A nanobody on the acidic and aromatic helical face of a TfoX C-terminal domain

The surface this binder covers is made mostly of helices, with short loops at its edges. It mixes acidic side chains, exposed aromatic rings and small alanines, so it offers charge, flat greasy surface and tight spots close together. The target is a TfoX C-terminal domain-containing protein from an unclassified member of the Armatimonadota, and the sequence used may be only one domain of it.

Target sequence: MPHRTPLTDETPVAELWNLSDLTAGWLNELGIHTHGQLAEADLYELWAELKVRHRQVSKLMFYAVWGAVHNCHWQEVPPSEKDAFEAWRATVK

The binder is a nanobody, a single antibody domain that reaches its target mainly through three loops, CDR1, CDR2 and CDR3. Residues are counted straight along each chain, not by an antibody numbering scheme.

Starting nanobody sequence: QVQLVESGGGLVQAGGSLRLSCAASGSISRFSTVGWYRQAPGKQRELVAAIRSRNIIVYADSVKGRFTLSRDNAKNTVYLQMNSLKPEDTAVYYCNVHRNTAYWGQGTQVTVSS

Predicted structure:
Amino acid sequence: MPHRTPLTDETPVAELWNLSDLTAGWLNELGIHTHGQLAEADLYELWAELKVRHRQVSKLMFYAVWGAVHNCHWQEVPPSEKDAFEAWRATVK
Amino acid sequence: QVQLVESGGGLVQAGGSLRLSCAASGSISRFSTVGWYRQAPGKQRELVAAIRSRNIIVYADSVKGRFTLSRDNAKNTVYLQMNSLKPEDTAVYYCNVHRNTAYWGQGTQVTVSS
């Protein structure tokens, strides 16, 4: 397989930035198999569901899926997006 | 795709009240989180109040009991009633909706004088 595949709505989530076979599997459990499906999801509520299912899920998983949607490395998530998530996450147990 | 227009900001004396409105150009019922953030000079934007998952309302600790968030889905409008205002509430207030990208209004200035 190439290092990199062109991003389309049909691109499997395992091939997106920041995601692995493990984390793609977590998304697959929620019915999310492709970039198009992930891009239509509410990433905040998706993260909350992943956290419920997998205790090891942290803020980094939110950055990972955000980057996967927006085709960038998780370290490149804009500060405003990080700040919005952190404020929102603080109210979720 | 979604445009947000805030209104209702202004100058008010401490102890006073303001009501902020945020009118959306599209249906806000599609977003599970809608709400308000604020940013004072030199500070990071912080959550003030948000509606999560249709009807769960979350407030920052600093505004609980003083601010009330509500929405009118028929009008695609979110409201923030701010009572017992303090100088530390001075900030630009931004309306926000998000799903995988945050959509922001231009902001409305709230200034609370002592």

On the target, the helices supply Glu40, Leu43, Tyr44, Glu45, Trp66, His70, Glu81, Ala84, Trp88 and Thr91, among others, while Ala41, Asp42, Val92 and Lys93 lie in loops. In the starting model, CDR3 of the binder runs across Ala39 to Tyr44 and over to Trp66, His70 and Glu81. CDR2 reaches Glu45 and Thr91, and CDR1 meets Asp42 and Trp88. Structures and outcomes alike are computed; nothing here has been measured at the bench. Each design below is compared with the parent sequence, meaning the best one so far, which is replaced only when a design is predicted to improve on it.

The first design carries R52K in CDR2. In the parent sequence, Arg52 of the binder forms a salt bridge with Glu45 of the target. The R52K binder is predicted to be looser than the parent sequence, so Arg52 stays. The model does not settle where Lys52 sits. Lysine keeps the positive charge, so charge alone is probably not enough here; arginine's larger head group, which can form more hydrogen bonds, may matter.

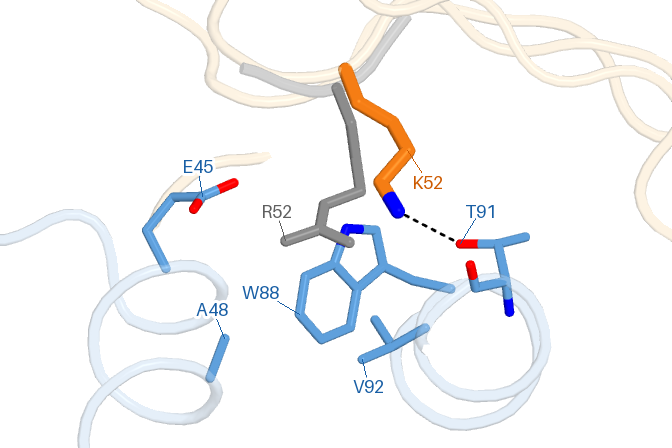
Close-up of R52K, with the old side chain in gray, the new one in orange and target residues Glu45, Ala48, Trp88, Thr91 and Val92 in blue. Only one of the repeated predictions is pictured each time, with dashes for its possible hydrogen bonds; the description keeps to bonds found in a majority of the models.

The next design carries N100T in CDR3. The side chain of Asn100 hydrogen-bonds to the backbone of target Ala39 and packs against Leu43, while its own backbone hydrogen-bonds to Trp66. Relative to the parent sequence, N100T is predicted to make an equivalent binder, and it is not carried forward. Thr100 keeps the backbone bond to Trp66 and packs against Ala39, Leu43 and Val69, and elsewhere binder Arg30 gains a salt bridge with Glu40. A plausible reading is that the added packing offsets the lost side-chain hydrogen bond.

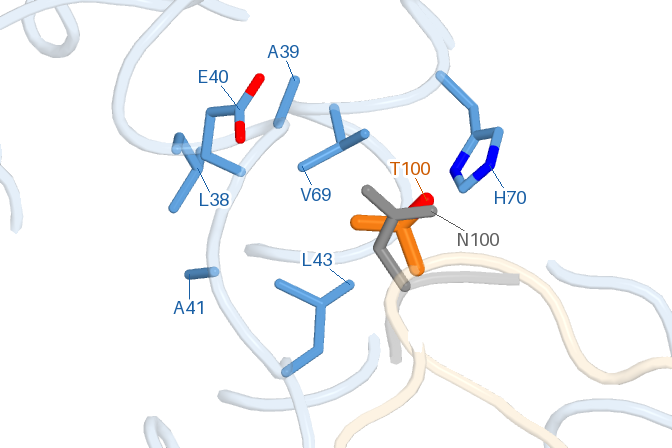
Close-up of N100T, with target residues Leu38, Ala39, Glu40, Ala41, Leu43, Val69 and His70.

R99L also falls in CDR3. Arg99 lies against target Asp42 and shares a backbone-to-backbone hydrogen bond with Leu43. If R99L is made, the nanobody is expected to bind the target worse, and Arg99 is kept. Leu99 has no settled position in the model. The likely problem is that an uncharged, greasy side chain has little to offer a stretch that contains Glu40 and Asp42.

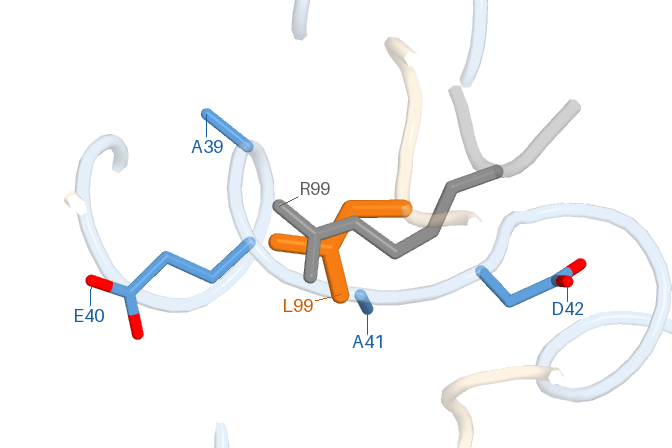
Close-up of R99L, with target residues Ala39, Glu40, Ala41 and Asp42.

S32A changes CDR1, where Ser32 hydrogen-bonds to target Asp42. By prediction, the mutation appears detrimental to binding, and the serine remains. Alanine has no hydroxyl and so cannot replace that side-chain bond, but the model gives no reliable placement for Ala32, and its contacts cannot show whether this is the whole cause.

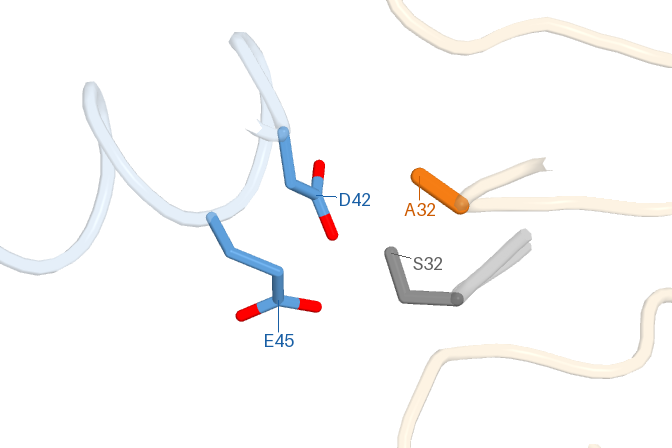
Close-up of S32A, with target residues Asp42 and Glu45.

T33V is next door in CDR1. Thr33 packs against the ring of target Trp88. The model suggests that this mutation may render the binder less potent than the parent sequence, so it is dropped. Valine is close to threonine in size and should also be able to pack, yet Val33 is not placed with any certainty. The contacts do not explain the loss.

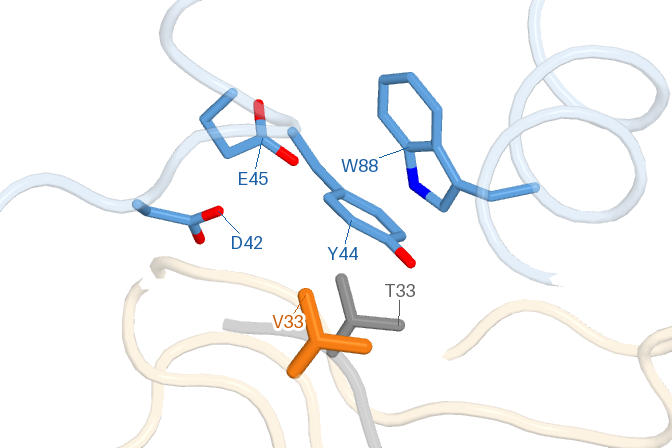
Close-up of T33V, with target residues Asp42, Tyr44, Glu45 and Trp88.

H98P alters the start of the CDR3 contact region, where His98 rests against target Tyr44. The resulting binder is predicted to be looser than the parent sequence, and His98 is retained. No dependable contact is modelled for Pro98. Proline lacks histidine's flat, polar aromatic ring, which probably suits a tyrosine neighbor better.

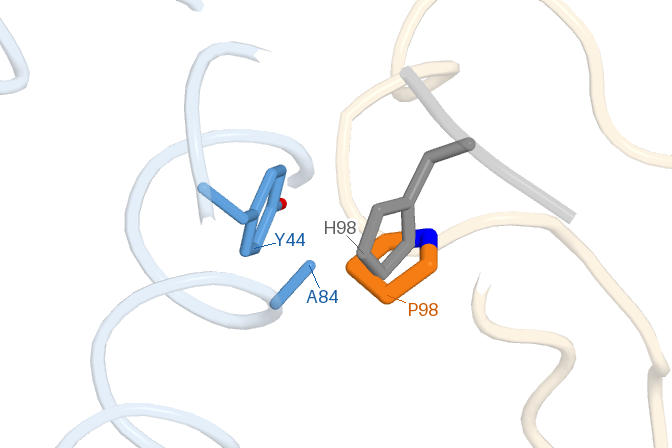
Close-up of H98P, laid onto the earlier design's pose, with target residues Tyr44 and Ala84.

R52F returns to CDR2 and to the arginine that pairs with target Glu45. Relative to the parent sequence, R52F is computed to make a poorer binder, and it goes no further. The position of Phe52 is left uncertain. Phenylalanine is large enough to fill space but has no charge with which to answer Glu45, a likely part of the cost.

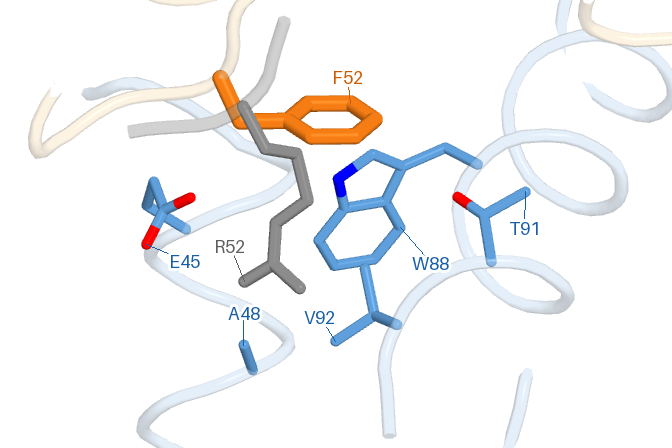
Close-up of R52F, with target residues Glu45, Ala48, Trp88, Thr91 and Val92.

R99K revisits the CDR3 arginine that lies against target Asp42 and bonds, backbone to backbone, with Leu43. If R99K is made, the binder is predicted to bind the target better, and this design becomes the new parent sequence. Lys99 keeps the backbone bond to Leu43, forms a salt bridge with Glu40, hydrogen-bonds to the Glu40 backbone and packs against Ala41 and Asp42. The gain probably comes from a positive charge that now engages Glu40 directly. Elsewhere, binder Tyr37 now packs against Trp88, Ser53 gains a backbone hydrogen bond to Glu45, and Asn100 also touches His70.

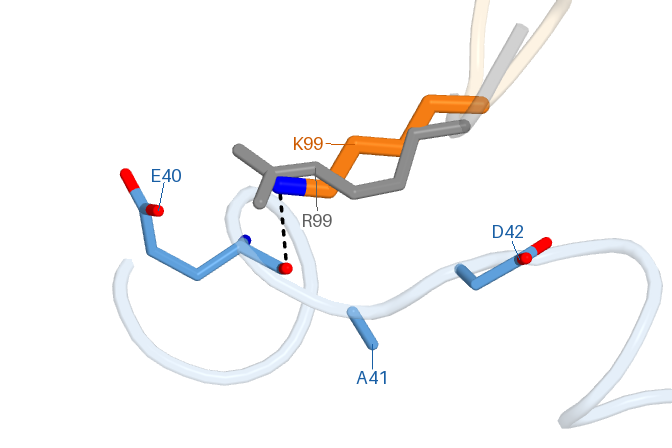
Close-up of R99K, with target residues Glu40, Ala41 and Asp42.

H98N+N100T changes two CDR3 residues of this new parent sequence. His98 packs against Tyr44 and now Trp88 of the target; Asn100 hydrogen-bonds to the Ala39 backbone, packs against Leu43 and His70, and bonds through its own backbone to Trp66. Together the mutations appear strongly detrimental to predicted binding, and neither is kept. Neither new side chain is placed reliably. N100T alone was about level when residue 99 was still arginine, which casts suspicion on the loss of the histidine ring, but no design separates the two here.

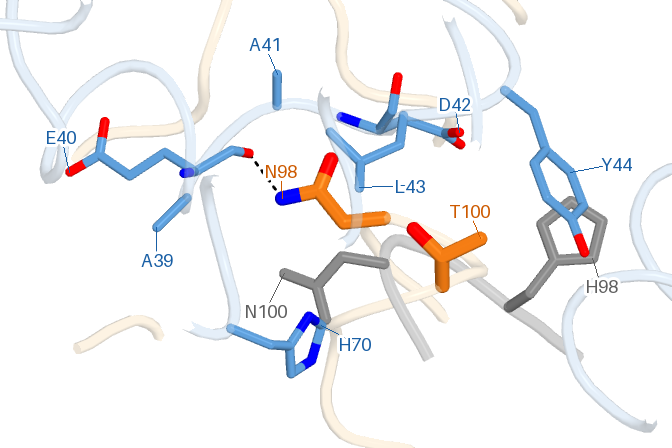
Close-up of H98N+N100T, with target residues Ala39, Glu40, Ala41, Asp42, Leu43, Tyr44 and His70.

N100R acts on the same asparagine, with the same contacts to Ala39, Leu43, His70 and Trp66. In the model's estimate, it may render the binder far less potent than the parent sequence, and Asn100 stays. Arg100 finds no clear place. A long, charged side chain is probably a poor fit for a spot where the shorter asparagine and threonine can both settle.

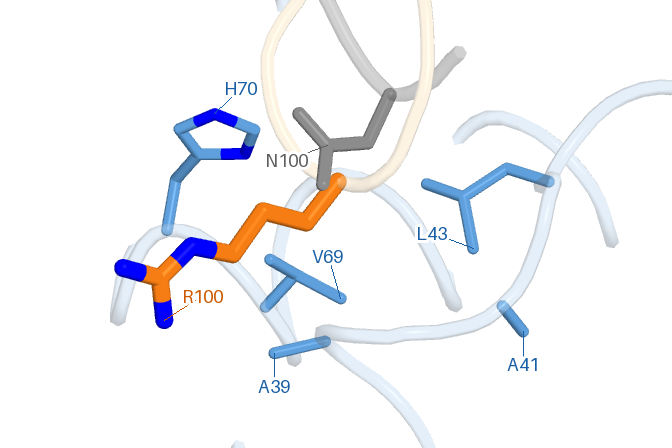
Close-up of N100R, with target residues Ala39, Ala41, Leu43, Val69 and His70.

R52Q tests CDR2 again. In the current parent sequence, Arg52 holds its salt bridge with target Glu45 and also packs against Thr91 and hydrogen-bonds to its backbone. The R52Q binder is likely looser, by prediction, and the arginine is kept. Gln52 has no well-defined contacts. Glutamine is polar but uncharged, so it cannot form the salt bridge.

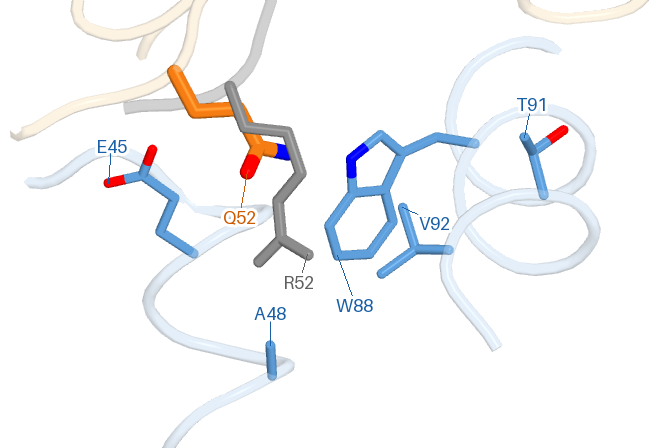
Close-up of R52Q, with target residues Glu45, Ala48, Trp88, Thr91 and Val92.

S32N goes back to the CDR1 serine that hydrogen-bonds to target Asp42. Relative to the parent sequence, S32N is predicted to make a poorer binder, and it is set aside. Asn32 packs against Asp42 without the hydrogen bond. The model also loses the contact of Tyr37 with Trp88, the backbone bond of Ser53 to Glu45 and the contact of Asn100 with His70. The larger side chain may disturb the fit, since these losses lie away from residue 32.

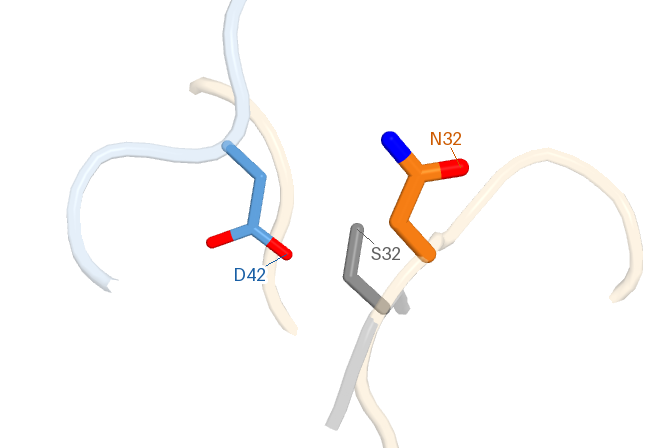
Close-up of S32N, with target residue Asp42.

S32G+N100T pairs a CDR1 mutation with a CDR3 mutation. Ser32 hydrogen-bonds to target Asp42, and Asn100 has its contacts with Ala39, Leu43, His70 and Trp66. If both mutations are made, the binder is expected to bind the target much better, and the pair is carried forward. Gly32 makes only slight contact with Asp42. Thr100 packs against Ala39, Leu43 and Val69, and its backbone hydrogen-bonds to both Trp66 and His70. Thr33 gains a backbone bond to Asp42, the Tyr37 side chain bonds to the Ala84 backbone, and Leu47 shifts from Ala90 to Trp88. In exchange, Tyr37 leaves Trp88 and Arg52 loses its bond to the Thr91 backbone. The new packing and backbone bonds plausibly help, but the gain cannot be divided between the two mutations.

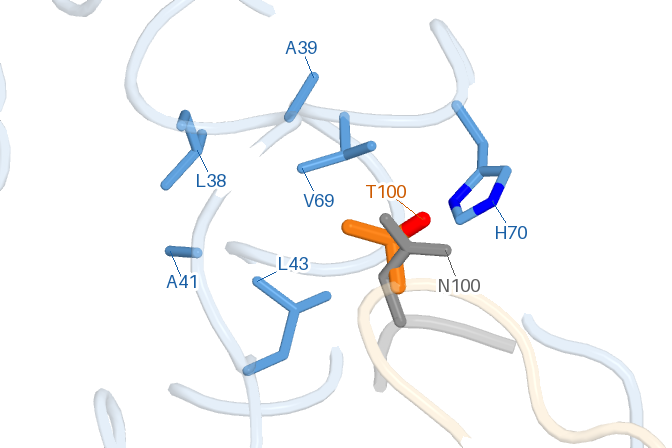
Close-up of N100T from the S32G+N100T design, with target residues Leu38, Ala39, Ala41, Leu43, Val69 and His70.

F31Y changes a CDR1 residue with no steady contact to the target. The mutation appears beneficial to predicted binding, and Tyr31 joins the parent sequence. Tyr31 makes no steady contact either. Elsewhere, binder Asp61 gains a salt bridge with target Lys93, while Thr33 loses its backbone bond to Asp42. Nothing in these contacts ties the gain directly to the new hydroxyl.

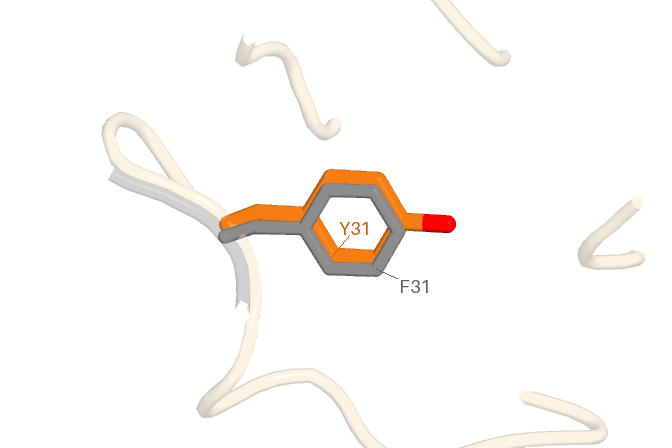
Close-up of F31Y, where no target residue is close enough to be drawn.

G32R+Y59A combines CDR1 and CDR2. Gly32 only grazes target Asp42, and Tyr59 only grazes Thr91. According to the model, the pair may render the binder far less potent than the parent sequence, and both mutations are discarded. Neither Arg32 nor Ala59 is placed with certainty. Arginine could in principle pair with Asp42, but no such contact is established, and the damage cannot be assigned to either mutation.

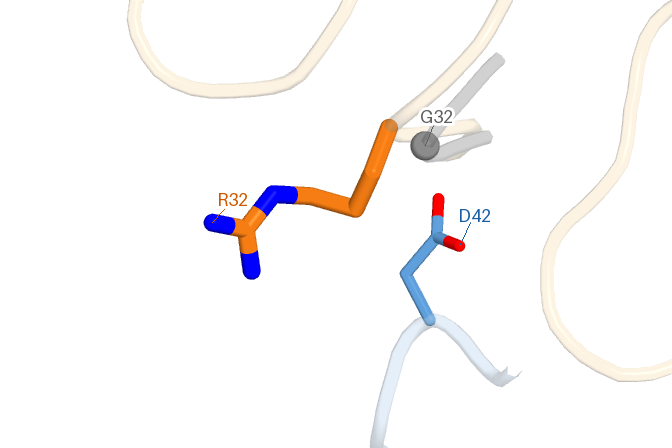
Close-up of G32R from the G32R+Y59A design, with target residue Asp42.

T101H replaces a CDR3 threonine that hydrogen-bonds to target His70. The T101H binder is likely far looser than the parent sequence, by prediction, and Thr101 remains. His101 turns to Glu81 instead, packing against it and forming a hydrogen bond. That new bond evidently does not make up for the lost one, and the bulkier ring may also fit less well.

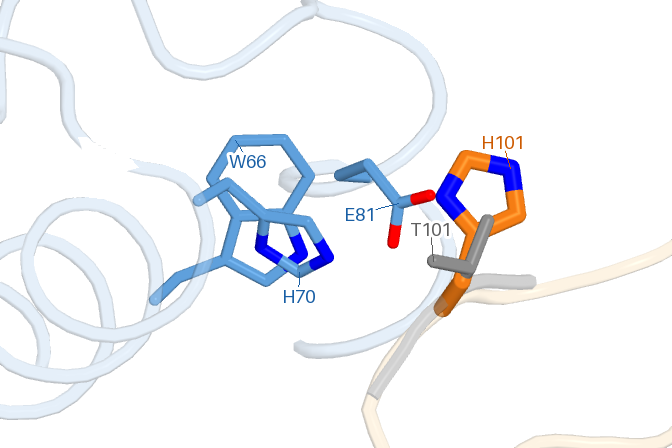
Close-up of T101H, with target residues Trp66, His70 and Glu81.

A102M enlarges the neighboring CDR3 residue, whose backbone hydrogen-bonds to target Glu81. Relative to the parent sequence, A102M is computed to make a far poorer binder, and Ala102 is kept. Met102 has no settled contacts. A much longer side chain probably crowds a place where alanine leaves room for the backbone to bond.

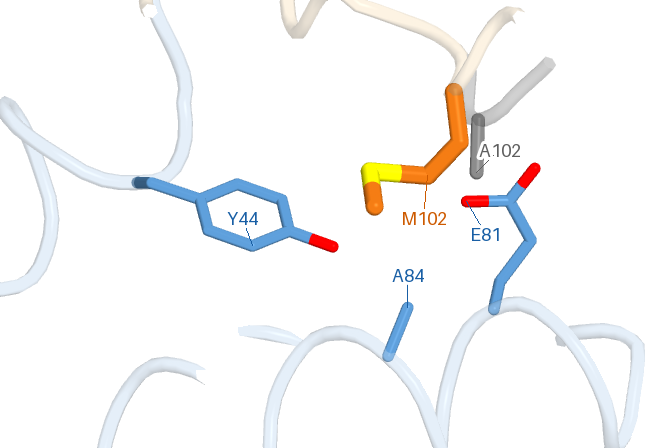
Close-up of A102M, with target residues Tyr44, Glu81 and Ala84.

The best design is therefore the one that came out of F31Y. It differs from the start by F31Y, S32G, R99K and N100T, and is predicted to bind far better than the starting nanobody.

Final nanobody sequence: QVQLVESGGGLVQAGGSLRLSCAASGSISRYGTVGWYRQAPGKQRELVAAIRSRNIIVYADSVKGRFTLSRDNAKNTVYLQMNSLKPEDTAVYYCNVHKTTAYWGQGTQVTVSS

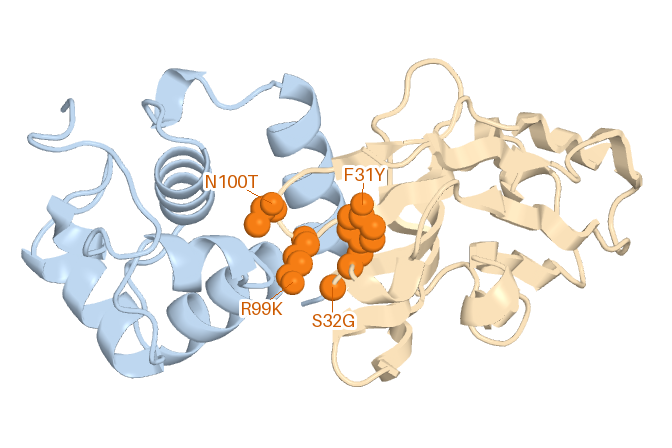
The whole final complex, with the target in pale blue, the binder in pale orange and the side chains that differ from the start as orange spheres.

What the predictions favor is a binder that answers the target's acidic residues with well-matched positive charge and keeps its side chains small where CDR3 sits close. Arg52 should stay arginine to pair with Glu45, since lysine, glutamine and phenylalanine are all predicted to be worse. Position 99 favors lysine, which reaches Glu40; arginine is second to it, and leucine is poorer than arginine. At position 100, threonine packs well against Ala39, Leu43 and Val69, but it was only level with asparagine when tested alone, and its later success came together with S32G. Arginine is best avoided there. Thr101 and Ala102 are best left small, given the large predicted losses with histidine and methionine. His98 is worth keeping beside Tyr44 and Glu81: proline is predicted to be worse, and asparagine failed in a pair.

CDR1 gives less tidy lessons. Thr33 is favored over valine, and Tyr31 over phenylalanine, though the contacts explain neither preference. At position 32, alanine and asparagine are each predicted to be worse than serine, while glycine has been seen only alongside N100T and arginine only alongside Y59A, so the case for glycine is promising but not isolated. Around these positions, the framework residues Tyr37, Leu47 and Trp104 pack against Ala84, Ala87, Trp88 and Thr91, and Asp61 pairs with Lys93. None of these four was varied, so keeping them is a sensible default, not a tested rule.